# Mutating a nanobody against an AMP-binding enzyme domain

The target is an AMP-binding enzyme C-terminal domain-containing protein from unclassified Candidatus Hydrogenedentes.

Target sequence, possibly one domain of the protein: MFKTGGENVFPCEIETVLEAHPAVLYSAVIAAPDNIYDEVAHAHVMVVPGAKVTVEELEAWCREHLASFRVPRILRIHPSLPLLASGKVDKLRLREMTEET

Starting nanobody, numbered sequentially along the chain: QVQLVESGGGSVQAGGSLRLSCAASGNTSNILVMGWFRQGPGKEREGVASIRIRSSLTYYTDSVKGRFTISQDNAKNTIYLQMNSLKPEDTAMYFCAGKARLRGPSGSPITKVYWGRGTQVTVSS

All structures and binding effects described here come from computation, and none was measured.

1. L57E, in the nanobody's CDR2, gave a better predicted binder than the starting design. Neither the leucine nor the glutamate kept in steady touch with the target, so the contacts do not explain the gain from trading a hydrophobic side chain for a charged one. Glu57 was carried forward in the running best.

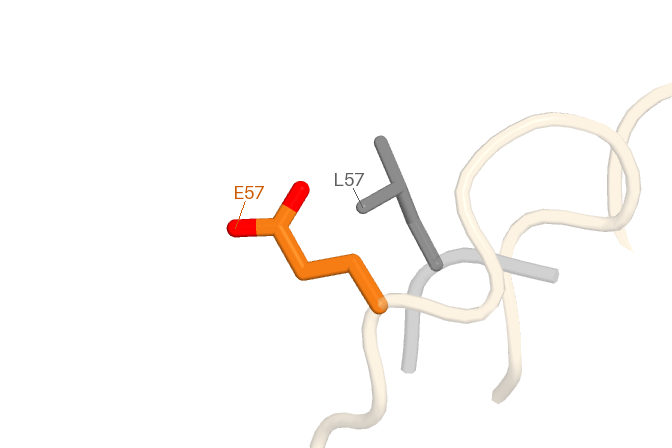
L57E, with the old side chain in gray and the new one in orange; target residues, blue in these close-ups, are too distant to appear here. The close-ups each come from a single predicted structure, whose polar contacts are dashed; the description keeps to bonds found in a majority of the models.

2. With R52Y, also in CDR2, predicted binding was stronger again. Arg52 had only grazed the target's Pro22, whereas Tyr52 rested against that proline and hydrogen-bonded to its backbone. Aromatic rings pair well with proline, and tyrosine brings a polar hydroxyl too, so it plausibly suits this loop on both counts. The running best became L57E/R52Y.

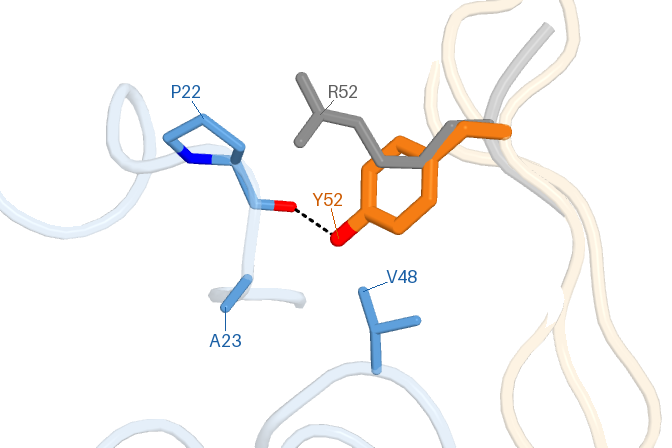
R52Y with the target's Pro22, Ala23 and Val48.

3. G104L ranked about level with the running best. This CDR3 position made no lasting contact with the target as either glycine or leucine, so the added hydrophobic bulk apparently had nothing to settle against. Gly104 stayed.

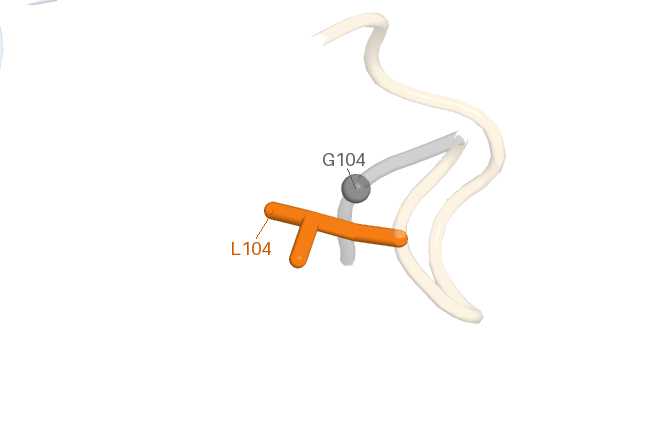
G104L, with no target residue near enough to be drawn.

4. R54A left predicted binding essentially unchanged. Arg54, in CDR2, had no stable partner on the target, and neither did the alanine. Its length and positive charge seem to have mattered little, and the mutation was not adopted.

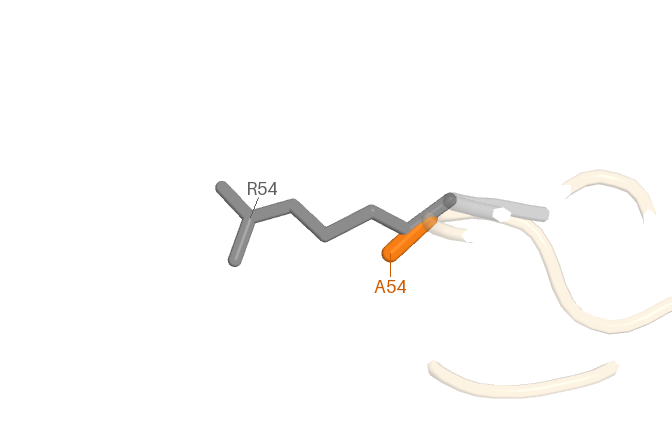
R54A, with no target residue within drawing range.

5. The V33I variant scored far below the running best. Val33, in CDR1, lay against the target's Val48, and isoleucine kept that hydrophobic contact. The contacts alone do not account for the drop, though the site may be too snug for even one more carbon.

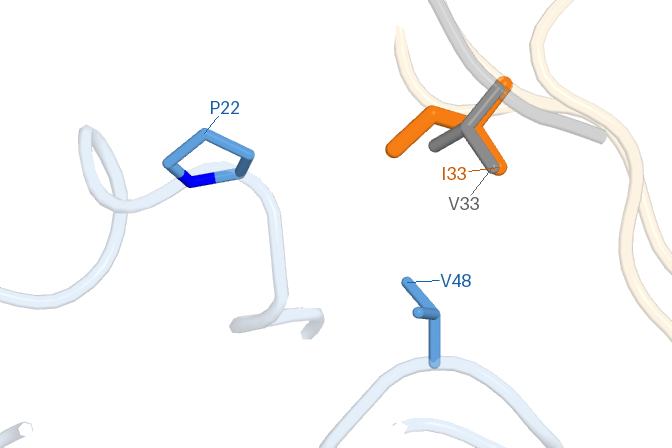
V33I beside the target's Pro22 and Val48.

6. V113F made the nanobody much less likely to bind, by the model. Val113, in CDR3, had nestled against Leu25 and Tyr26 on a strand of the target. With phenylalanine, the complex could not be modelled reliably, so there were no new contacts to read. A large, rigid ring may fit poorly where the compact valine sat.

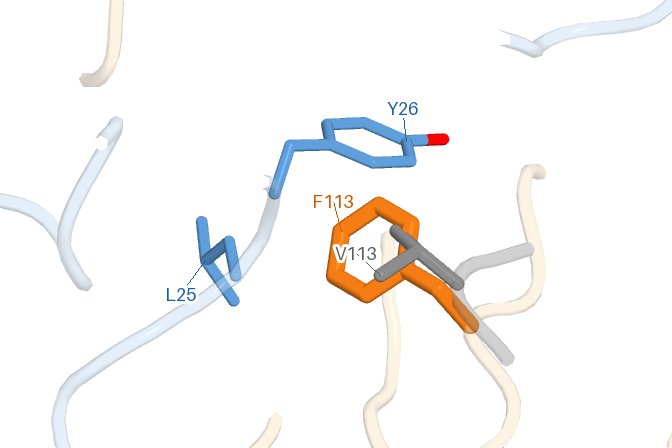
V113F with Leu25 and Tyr26 of the target.

7. Y52I ranked lower than the running best. The nanobody's Tyr52 had both leaned on the target's Pro22 and bonded to its backbone, while isoleucine made no consistent contact. Being shorter and lacking a polar group, it probably could do neither of tyrosine's jobs.

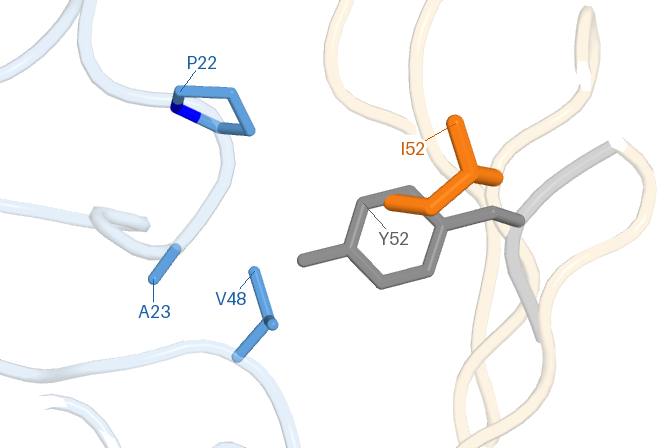
Y52I near target residues Pro22, Ala23 and Val48.

8. Predicted binding was far weaker with S50D. The nanobody's Ser50, in CDR2, had sat against the target's Pro49 and hydrogen-bonded to its backbone, and the aspartate variant had no trustworthy bound structure. A serine hydroxyl can donate a hydrogen bond to a backbone carbonyl, which a charged aspartate cannot. Burying that charge in largely nonpolar surroundings may have added to the cost.

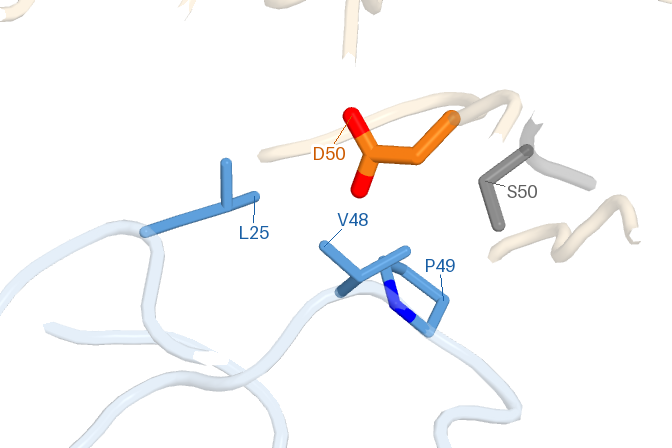
S50D among the target's Leu25, Val48 and Pro49.

9. T111S, in CDR3, produced a poorer predicted binder. Threonine and serine both just brushed Glu19, on a helix of the target, and the nanobody's Arg101 even gained a hydrogen bond to the backbone of the target's Ala20. These contacts leave the loss unexplained. Threonine's branched shape may help to set the conformation of the loop.

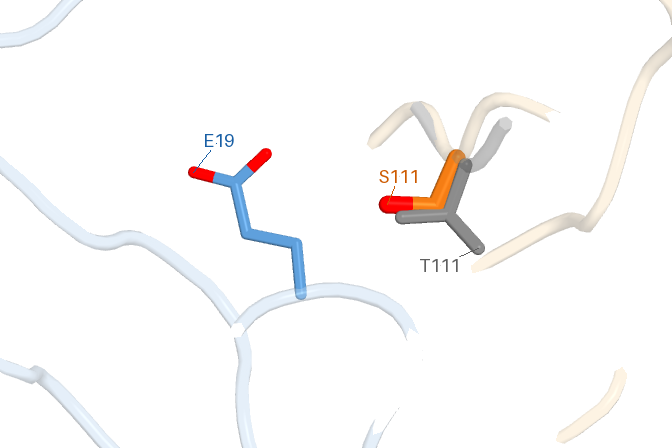
T111S next to the target's Glu19.

10. Y59W ranked far below the running best. Tyr59, in CDR2, had lain against the target's Gly50, and tryptophan reached Pro49 as well. Elsewhere, however, the nanobody's framework residue Phe37 lost touch with the target's Leu25 and Met46, and its Ser50 no longer pressed against Pro49. The larger ring seems to have gained its extra contact by displacing the neighbouring hydrophobic patch.

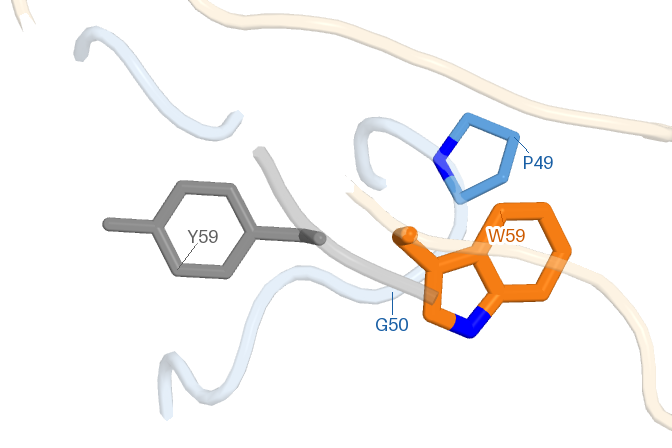
Y59W with Pro49 and Gly50 of the target.

11. The K99R variant was a much poorer predicted binder. Lys99, in CDR3, had hydrogen-bonded to the target's backbone at Glu19, His21 and Val24 while lying along Leu25. Arginine kept all of this and added both a backbone hydrogen bond and close contact at Pro22. Meanwhile the nanobody's Tyr52 gave up its packing against Pro22 and met the target's Val48 instead. Lysine's compact amino group may suit this cluster of backbone atoms better than arginine's broad, flat tip, which seems to have crowded the tyrosine.

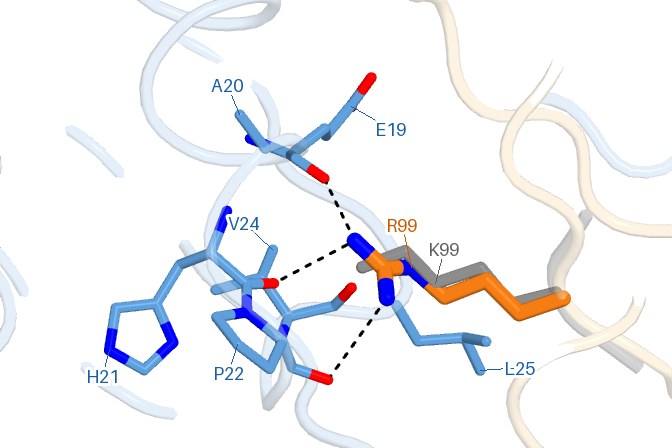
K99R with the target's Glu19, Ala20, His21, Pro22, Val24 and Leu25.

12. With T111L, predicted binding was much weaker. Leucine pressed against the target's Glu19, which threonine had only skimmed. A hydrophobic side chain offers little to a carboxylate and may keep water away from it. Since serine also did worse here, threonine's combination of small size, branching and a hydroxyl may be what the position needs.

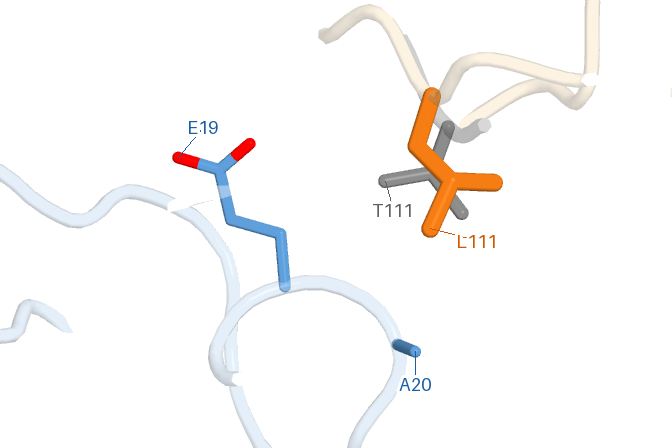
T111L beside target residues Glu19 and Ala20.

13. Y52W scored below the running best. Tryptophan covered the target's Pro22 and extended to Ala23, but it lacked tyrosine's hydrogen bond to the Pro22 backbone. The nanobody's Lys99 picked up a bond to that backbone, evidently without making up the difference. A broader aromatic surface alone appears to be no substitute for tyrosine.

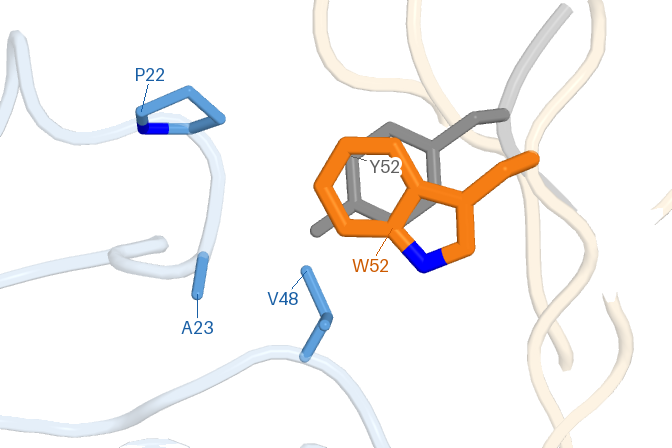
Y52W with the target's Pro22, Ala23 and Val48.

14. V113T was far less likely to bind, by the model. Valine's contacts with the target's Leu25 and Tyr26 gave way to a complex too uncertain to interpret. Threonine has nearly the shape of valine, with a hydroxyl in place of a methyl, which suggests that this spot needs nonpolar character as well as a suitable size.

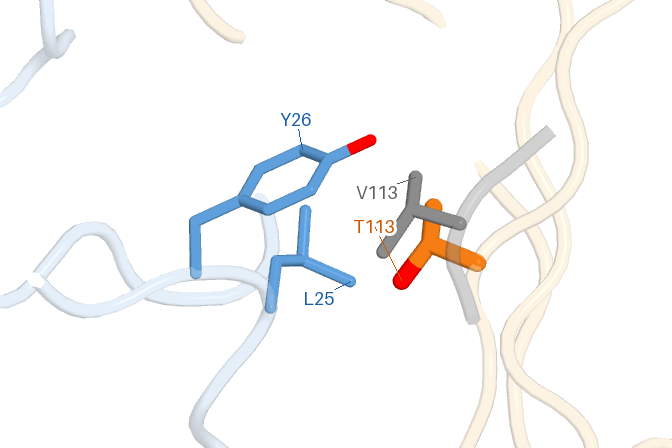
V113T near the target's Leu25 and Tyr26.

15. Y52N gave weaker predicted binding. Asparagine came only into faint contact with the target's Pro22, with neither the close packing nor the backbone hydrogen bond of tyrosine. Its amide can form such bonds but was probably too short to reach. Every replacement tried for Tyr52 had lost this bond and ranked lower.

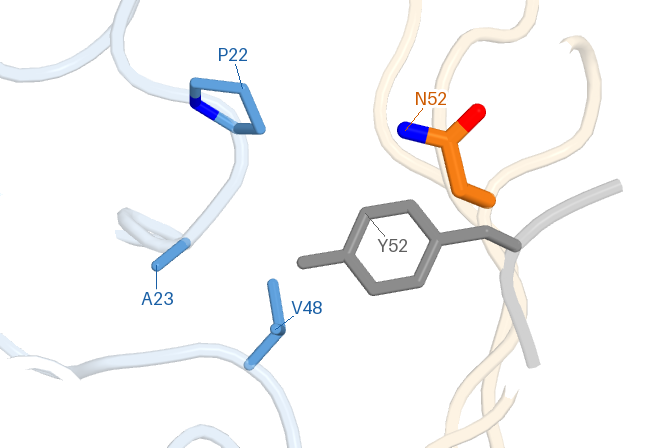
Y52N alongside Pro22, Ala23 and Val48 of the target.

16. V113M ranked far lower than the running best. The model could not place this variant on the target with any certainty, so nothing can be said of how methionine would meet Leu25 and Tyr26. It is nonpolar like valine but longer and more flexible, so hydrophobicity alone seems insufficient here.

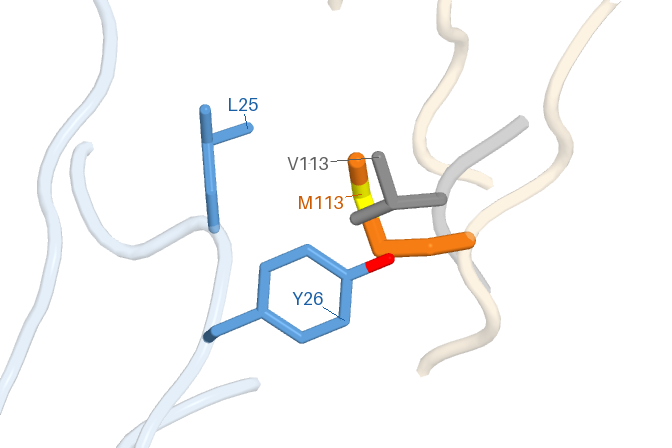
V113M with target residues Leu25 and Tyr26.

17. V113I was a poorer predicted binder, though by a smaller margin than the other mutations at this position. Isoleucine preserved valine's contacts with the target's Leu25 and Tyr26. It shares valine's nonpolar, beta-branched build, which may explain why it fared less badly, while its extra carbon may still have been a little too much. Val113 stayed.

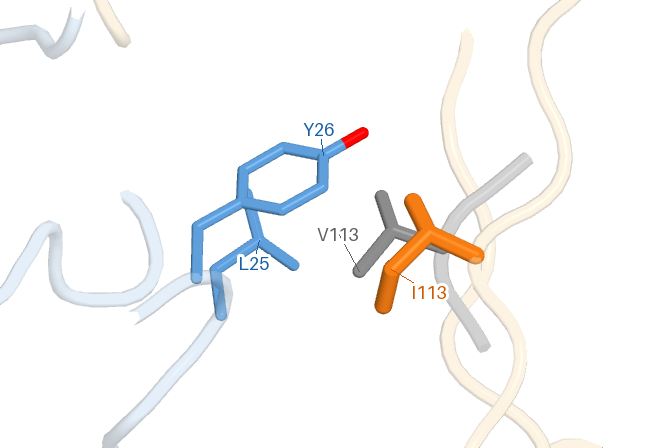
V113I beside Leu25 and Tyr26 of the target.

The best design overall was L57E/R52Y, which ranked far above the starting nanobody, with a predicted interface of moderate confidence.

Final sequence: QVQLVESGGGSVQAGGSLRLSCAASGNTSNILVMGWFRQGPGKEREGVASIYIRSSETYYTDSVKGRFTISQDNAKNTIYLQMNSLKPEDTAMYFCAGKARLRGPSGSPITKVYWGRGTQVTVSS

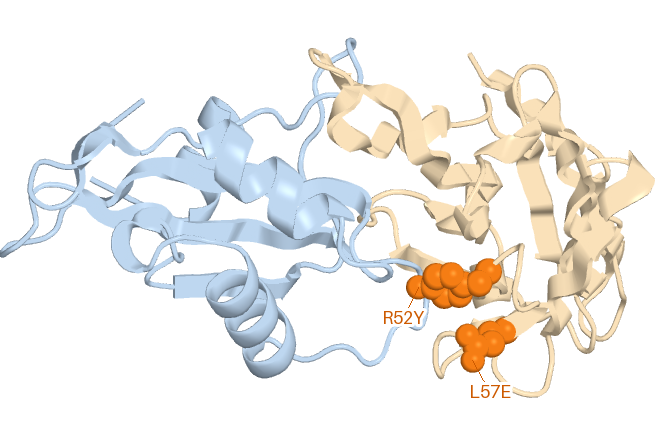
The whole final complex, with the target in pale blue, the nanobody in pale orange and the side chains that differ from the start as orange spheres.

Against this target, the predictions favor closely fitted hydrophobic contacts combined with hydrogen bonds to the backbone. Along the target's stretch from Glu19 to Val24, they favor a lysine at nanobody position 99 to bond with the backbone, and a tyrosine at 52 that both lies against Pro22 and bonds to it. On the target's Val48 to Gly50 loop, the preferred nanobody residues were a small hydrophobic Val33, a small neutral hydrogen-bonding Ser50 and an aromatic Tyr59. The target's Leu25 and Tyr26 were best met by the compact, nonpolar Val113.

The nanobody's framework also took part, although these residues were never varied. Phe37 covered the target's Leu25, Met46 and Pro49, and Trp115 lay against Tyr26 and hydrogen-bonded to it. In the final model, the nanobody's Asp62 formed a salt bridge with the target's Lys52, while its Lys65 remained near that same positive charge.

At the edge of the interface and beyond, the predictions favor keeping the nanobody's Thr111 and Glu57, for reasons the contacts do not settle, and were indifferent to the mutations tried at 54 and 104. They argue against extra bulk at nanobody positions 33, 59, 99, 111 and 113, a negative charge at 50 and a polar side chain at 113. Several larger residues touched more of the target and still ranked lower, so a new contact is best judged together with what happens to its neighbours.